# Substitutions in a minibinder against an Aeromonadales thioredoxin

The site on this thiol reductase thioredoxin from Aeromonadales posed a problem of mixed chemistry. Phenylalanine, proline and leucine side chains formed a nonpolar patch where a helix met the strands, with charged and polar groups around it. A binder had to cover the greasy surface while giving those groups either a partner or access to water.

Target sequence: MLSVTGQSQLDILLAGHPAVLVLYGGRHCGVCQAFKPRLQQLLAGQFPQVLACYADCQADSASLCAQQGVMALPVVQLWFEGKRFAEFFRVFSLSDIQQALERPYAFLFNKQ

Starting binder, 72 residues: NPAEIEAEILRKRQIEELKKMEETLKKLGSPDAEKIREVIEDLSKAPPENIEIWFAIGKRIFQKAIDEILNQ

Predicted complex (target, then binder):
Amino acid sequence: MLSVTGQSQLDILLAGHPAVLVLYGGRHCGVCQAFKPRLQQLLAGQFPQVLACYADCQADSASLCAQQGVMALPVVQLWFEGKRFAEFFRVFSLSDIQQALERPYAFLFNKQ
Amino acid sequence: NPAEIEAEILRKRQIEELKKMEETLKKLGSPDAEKIREVIEDLSKAPPENIEIWFAIGKRIFQKAIDEILNQ
Repeated sequence: MLSVTGQSQLDILLAGHPAVLVLYGGRHCGVCQAFKPRLQQLLAGQFPQVLACYADCQADSASLCAQQGVMALPVVQLWFEGKRFAEFFRVFSLSDIQQALERPYAFLFNKQ
Repeated sequence: NPAEIEAEILRKRQIEELKKMEETLKKLGSPDAEKIREVIEDLSKAPPENIEIWFAIGKRIFQKAIDEILNQ
């Protein structure tokens, strides 16, 4: 996952990539640490053209996480065309993320 | 409710714009016209906060199809 530490960096990535996923986690968040590699495997296997980003809210990304209104960890955001399409927090699964990605990803990246 | 009314005005306008793009691709013989039609269906069902995202997806499909026709 690409590390993102600031809003300006995120804005550049959103402008340059049609599909971006941001995982908001923390170095002291055991759930985040367990979830991160499973999310990476899903994206690498089924959604390789999504730019996968990570923000450590308990380190250098604290300001970004605050600006994005991240109040608890983990949080996952899906961004398509520079706009937030979905946000997952508190209770969610890899299946929820997979289901949300499927149609917009297919339109953006699958050839017909 | 004014916010809901404005969202529905936007939805209708953006569907009309996508229909013009679909028609252009049909005239040019592009199979991506069918993709635009499918995006219109998703936009029509989308929650208000996702209207513009589906429109942007449709615009990208259109621009890519035009670029492919022009060999860009």

The binder began with its helix 2 against target R103, F107 and the C-terminal tail, and its helix 3 spanning the patch from target F80 and F85 to F107 and L108. All structures and changes in binding described here were computed, not measured. In each round a script made one substitution in the incumbent, the best design up to that point.

Round 1. D67->E lengthened an acidic side chain in binder helix 3 that had no lasting contact with the target. Under this substitution, the interface was predicted to become neither stronger nor weaker, and the starting design remained the incumbent. E67 found no partner either, which probably explained the tie, although binder D42 now leaned on target R103.

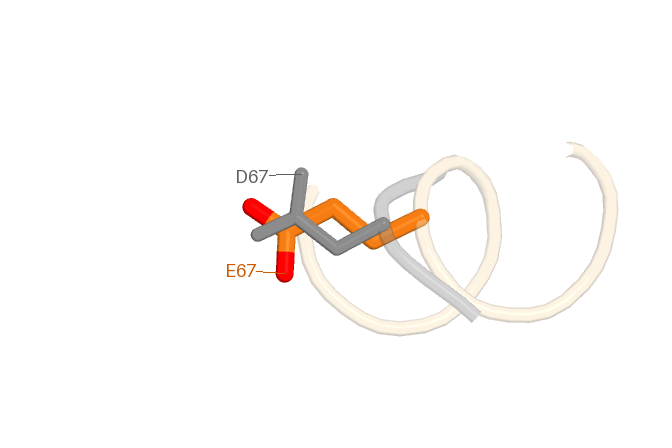
D67->E, with the old side chain in gray and the new in orange; target residues, blue in the close-ups, are too distant to appear here. Here and below, any dashes link polar atoms that lie close in one sampled model; some don't hold up in repeat predictions, and the text doesn't count them.

Round 2. K35->T shortened a lysine in binder helix 2 that hydrogen-bonded to the backbone of target N110 and lay against Q112. The variant showed parity in predicted affinity and was not kept. T35 rested on target F107 and K111, so new packing may have made up for the lost hydrogen bond.

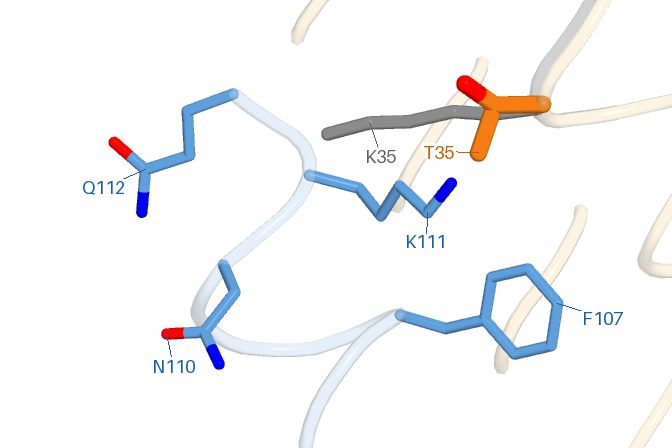
K35->T with target F107, N110, K111 and Q112.

Round 3. A56->Y placed a large ring in binder helix 3, where a methyl group had touched target E81. Predicted affinity decreased sharply relative to the incumbent, and alanine stayed. Y56 reached target E81 and K83, but binder I53 lost contact with target F80, and binder R60 with target P18. The ring was probably too large for the gap and disturbed the seating of the helix.

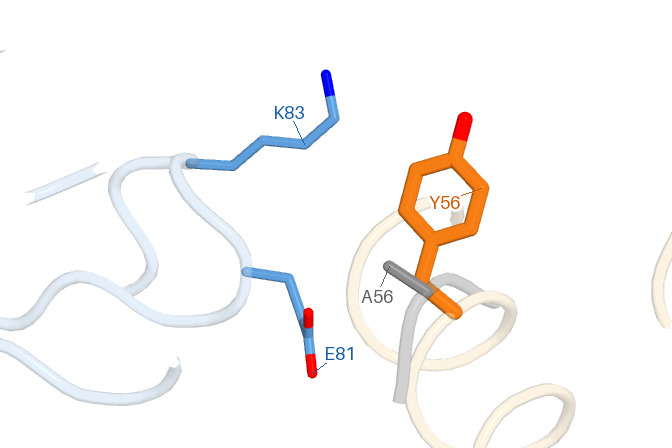
A56->Y with target E81 and K83.

Round 4. W54->Y exchanged aromatic residues in binder helix 3, where tryptophan had lain across target F85, R103, P104 and F107. Introduced into the incumbent, it produced a gain in predicted binding and was carried forward. Y54 touched only target F85, while binder D42 gained contact with target F107. The smaller ring may have let helix 2 settle against the target, though the contacts alone did not explain why giving up so much packing helped.

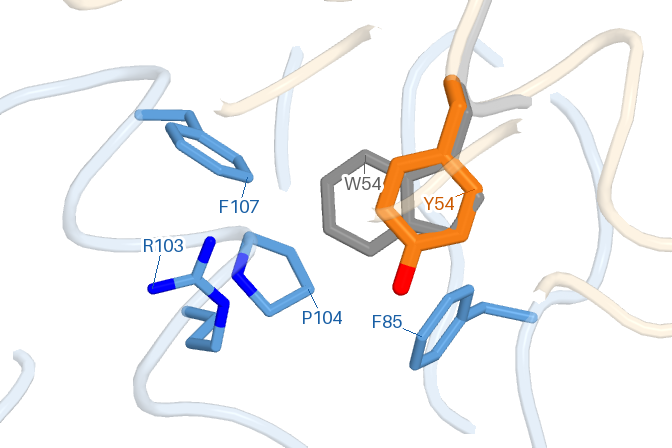
W54->Y with target F85, R103, P104 and F107.

Round 5. K12->A removed a positive charge from binder helix 1, at a position with no steady partner on the target. By prediction it probably made no difference to binding, and it was set aside. A12 also stayed clear of the target, suggesting that this lysine had little bearing on the interface.

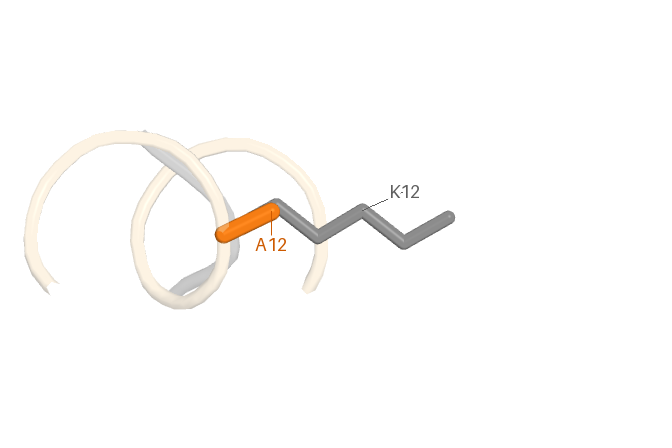
K12->A, with no target residue near enough to be drawn.

Round 6. I57->W enlarged a residue of binder helix 3 that nestled against target P104, F107 and L108. The modelled interface became weaker, so isoleucine was retained. W57 kept those contacts, reached target F80 and F85, and hydrogen-bonded to target E81. Binder E38 also met target R103, and binder E41 formed a salt bridge with it. However, binder E52 and I53 came away from target K83, and binder A56 from target E81. The indole seemed to make its contacts at the expense of its neighbors' fit.

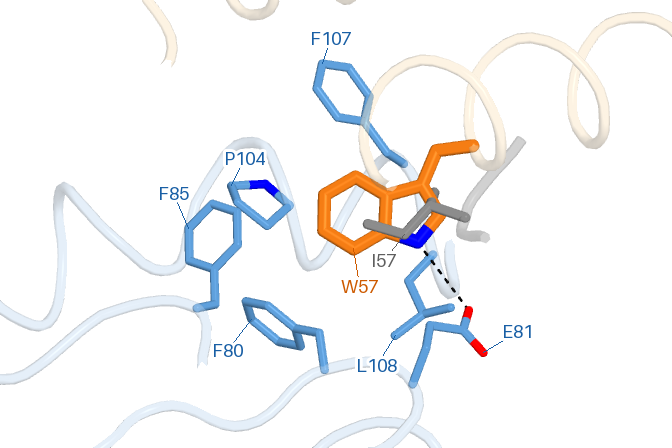
I57->W with target F80, E81, F85, P104, F107 and L108.

Round 7. K35->D reversed a charge in binder helix 2. In the incumbent, this lysine hydrogen-bonded to the backbones of target F107 and N110 and lay against F107 and Q112. The variant showed a large loss of predicted affinity and was dropped. D35 formed a salt bridge with target K111 but kept none of the lysine's contacts. Since threonine had been tolerated, missing hydrogen bonds were unlikely to be the whole cause. A carboxylate probably sat poorly beside backbone carbonyls and a phenyl ring.

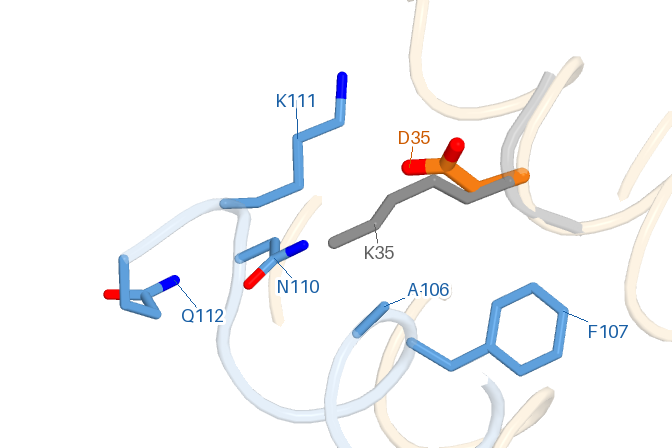
K35->D with target A106, F107, N110, K111 and Q112.

Round 8. I61->V trimmed one carbon from a side chain in binder helix 3 that rested on target F107. Predicted affinity increased, and the variant became the incumbent. V61 still touched target F107, while binder K64 gained a hydrogen bond to the backbone of target L108 and binder D42 settled against target R103. The shorter branch plausibly allowed a closer approach without sacrificing the nonpolar contact.

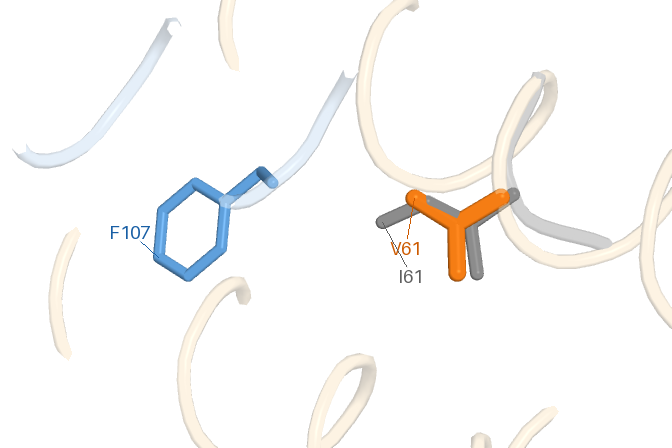
I61->V with target F107.

Round 9. R60->A cut back an arginine in binder helix 3 that formed a salt bridge with target E81 and lay along P18, E81 and L108. Introduced into the incumbent, it produced a large loss in computed binding and was rejected. A60 merely rested on target E81, with no charge pairing. Binder N50 also lost its hydrogen bond to the backbone of target F85, and packing disappeared between binder D42 and target R103 and between binder I53 and target F80. The arginine appeared to steady the interface well beyond its own partners.

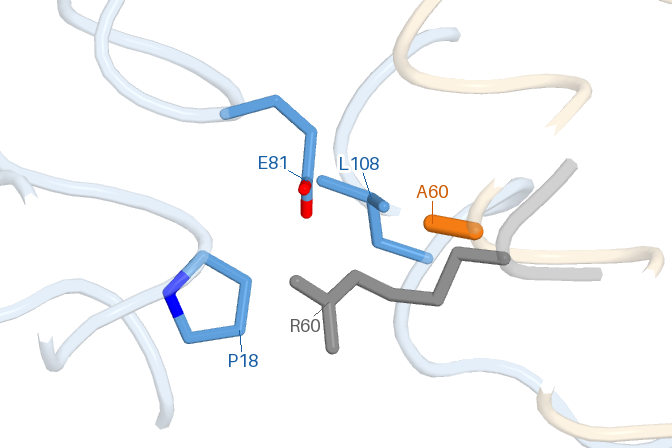
R60->A with target P18, E81 and L108.

Round 10. D42->E extended the acid in binder helix 2 that formed a salt bridge with target R103 and pressed against both R103 and F107. It probably made no difference to modelled binding, and aspartate stayed. E42 kept the salt bridge and the contact with target F107, and binder E38 also paired with target R103. The flexible arginine could apparently accommodate either length of acid, and the added charge pair brought no evident benefit.

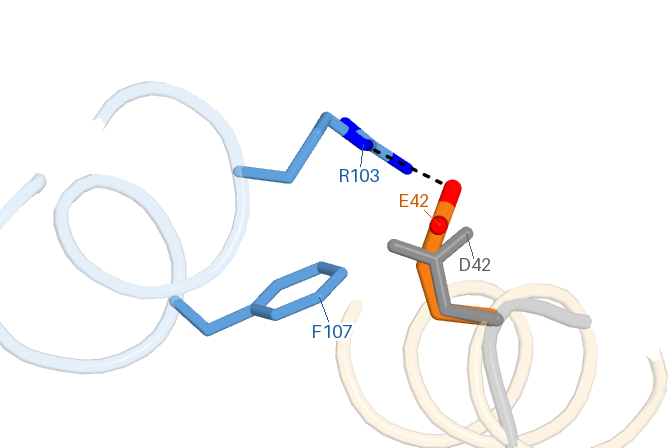
D42->E with target R103 and F107.

Round 11. N50->H changed a residue early in binder helix 3 that touched target F85 and hydrogen-bonded to its backbone. The predicted interface became neither stronger nor weaker, leaving the incumbent in place. H50 reproduced these interactions, although binder I53 slipped off target F80. Histidine can donate or accept a hydrogen bond, which likely let it stand in for the amide.

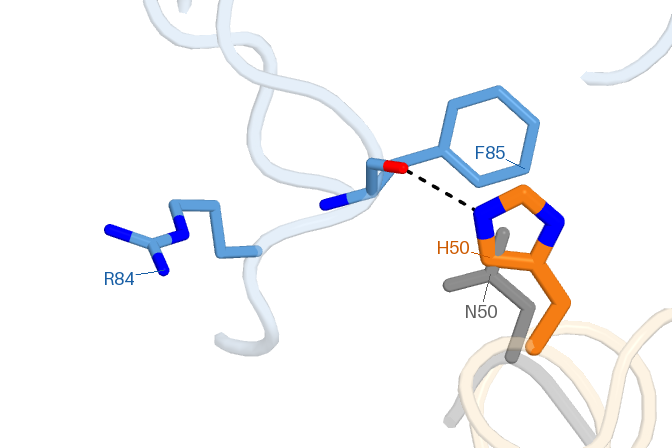
N50->H with target R84 and F85.

Round 12. E38->G removed a side chain in binder helix 2 that had leaned on target F107. The variant showed a gain in predicted affinity and took over as the incumbent. G38 only grazed target R103 and F107, while binder I57 gained contact with target F80. Glycine usually costs a helix some stability, but clearing a charged group from beside the phenyl ring may have let the nonpolar surfaces fit more closely.

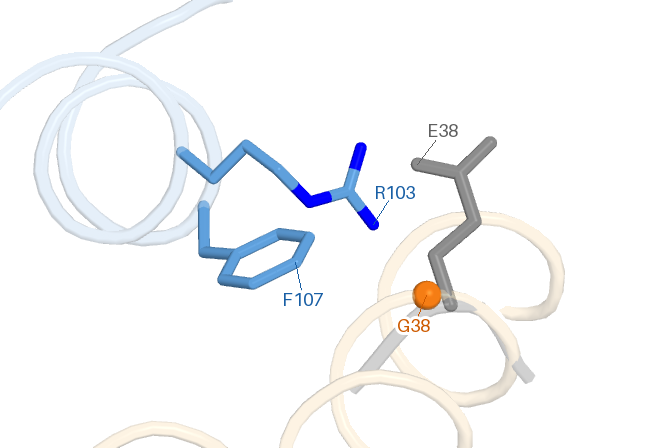
E38->G with target R103 and F107.

Round 13. R60->E put an acid in binder helix 3 in place of the arginine that paired with target E81 and touched P18 and L108. Predicted affinity decreased steeply relative to the incumbent, which was kept. The variant could not be placed reliably on the target, so its contacts were unknown. Repulsion from target E81 was a reasonable suspect, though the alanine variant suggested that losing the arginine was costly in itself.

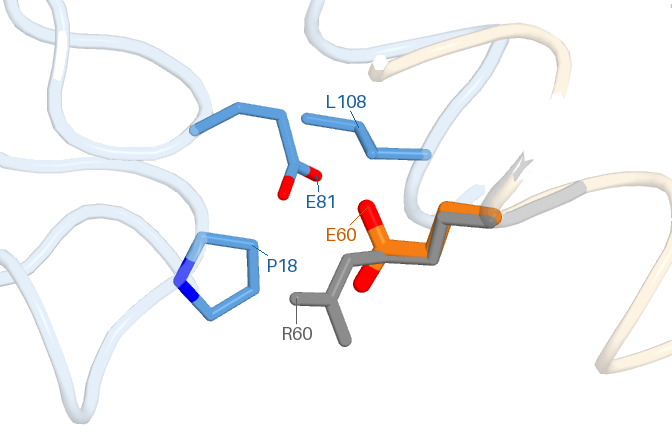
R60->E, laid onto the earlier design's pose, with target P18, E81 and L108.

Round 14. V61->M put a longer, unbranched side chain where valine in binder helix 3 met target F107. In the incumbent it produced a large loss in predicted binding, and valine stayed. M61 still touched target F107, but binder K35 lost its hydrogen bond to that residue's backbone. Binder I57 also parted from target F80, and binder R60 from target L108. Together with the preference for valine over isoleucine, this suggested a tight space in which extra length held the surfaces apart.

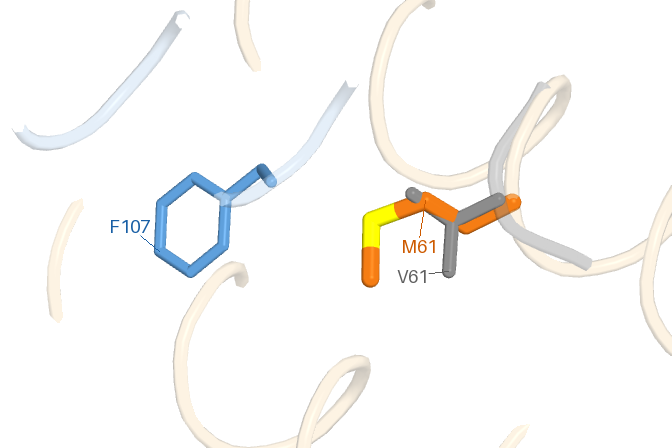
V61->M with target F107.

Round 15. E34->V replaced a glutamate in binder helix 2 that hydrogen-bonded to target Q112. It probably made no difference to computed binding and was not adopted. V34 only brushed target Q112. A hydrogen bond to the last residue of the chain, likely mobile and exposed to water, may have been worth little.

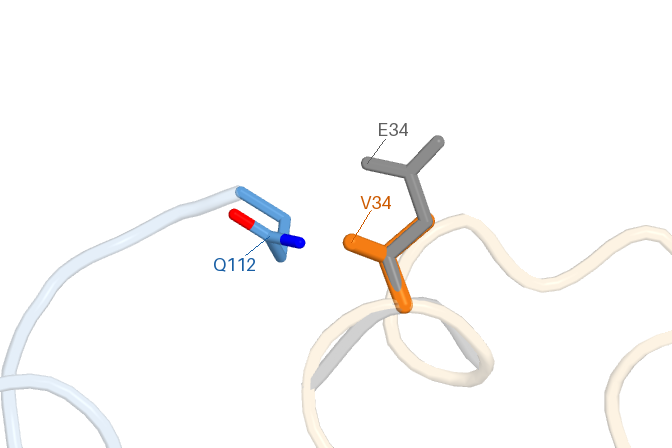
E34->V with target Q112.

Round 16. Y54->E substituted an acid for the ring in binder helix 3 that lay on target F85. Under this change the interface was predicted to become much weaker, and tyrosine was retained. No dependable arrangement of the complex emerged, so the cause could only be inferred. Both aromatic residues had suited these nonpolar surroundings better, and glutamate would have removed the ring while bringing a charge that is costly to bury.

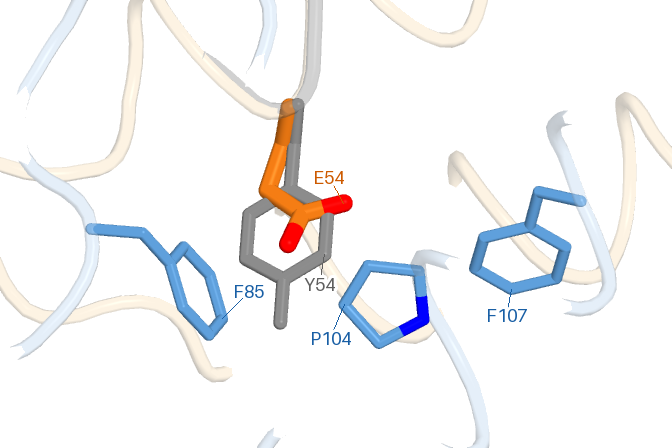
Y54->E, superimposed on the earlier design's pose, with target F85, P104 and F107.

Round 17. N50->H came up again, now in a binder carrying G38. The helix 3 asparagine still touched target F85 and hydrogen-bonded to its backbone. The variant showed parity in predicted affinity and was not kept. H50 again preserved the local interactions, which may have accounted for the tie. Binder I53 and I57 lost contact with target F80, and binder V61 with target F107, and it was unclear why those losses carried no evident cost.

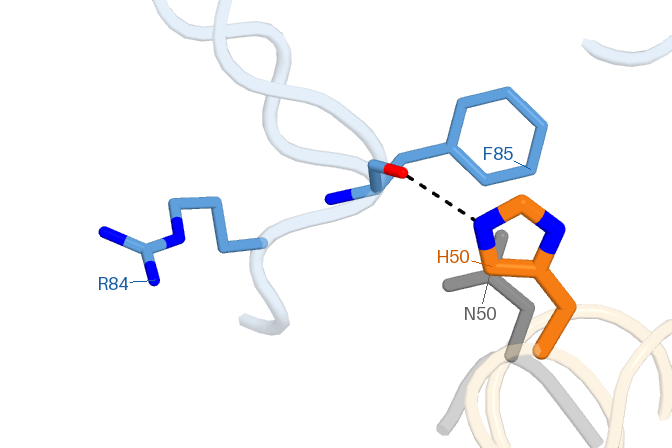
N50->H beside target R84 and F85.

Round 18. D32->E lengthened an acid in binder helix 2 that scarcely reached target Q112. Predicted affinity roughly matched that of the incumbent, which stood. E32 made fuller contact with target Q112, while binder I57 drew away from target F80. As at binder position 34, contact with the target's last residue seemed to matter little.

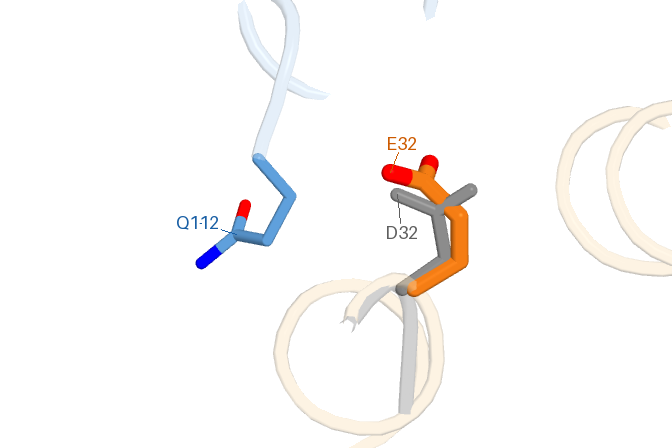
D32->E with target Q112.

The best design overall was the incumbent established in round 12, carrying W54->Y, I61->V and E38->G. It was predicted to bind far better than the starting design, and its interface was modelled with confidence.

Final binder: NPAEIEAEILRKRQIEELKKMEETLKKLGSPDAEKIRGVIEDLSKAPPENIEIYFAIGKRVFQKAIDEILNQ

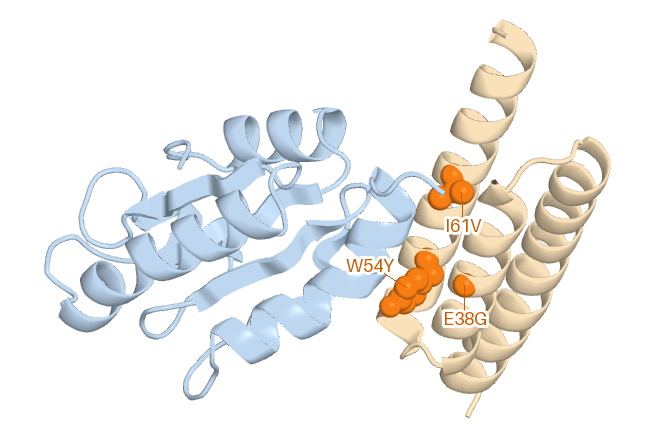
The whole final complex, with the target in pale blue, the binder in pale orange and the substitutions E38->G, W54->Y and I61->V as orange spheres.

The predictions favored a binder that covered target F80, F85, P104, F107 and L108 with moderately sized, largely nonpolar side chains. Binder helix 3 carried most of this surface, with isoleucines at 53 and 57, an aromatic ring at 54 (tyrosine over tryptophan), a small residue at 56 and valine at 61. In helix 2, binder V39 lay against target F107, and glycine was preferred to glutamate at 38. Every retained substitution made a residue smaller, whereas added bulk at binder 56, 57 or 61 was disfavored, even where it created new contacts.

Around the patch, the predictions strongly favored arginine at binder 60, opposite target E81. They accepted either acid at binder 42, facing target R103, asparagine or histidine at binder 50, against the backbone of target F85, and lysine or threonine at binder 35. The substitutions tried at binder 12, 32, 34 and 67 mattered little. Besides crowding the patch, the changes to avoid were removing binder R60 and placing an acid at binder 35, 54 or 60.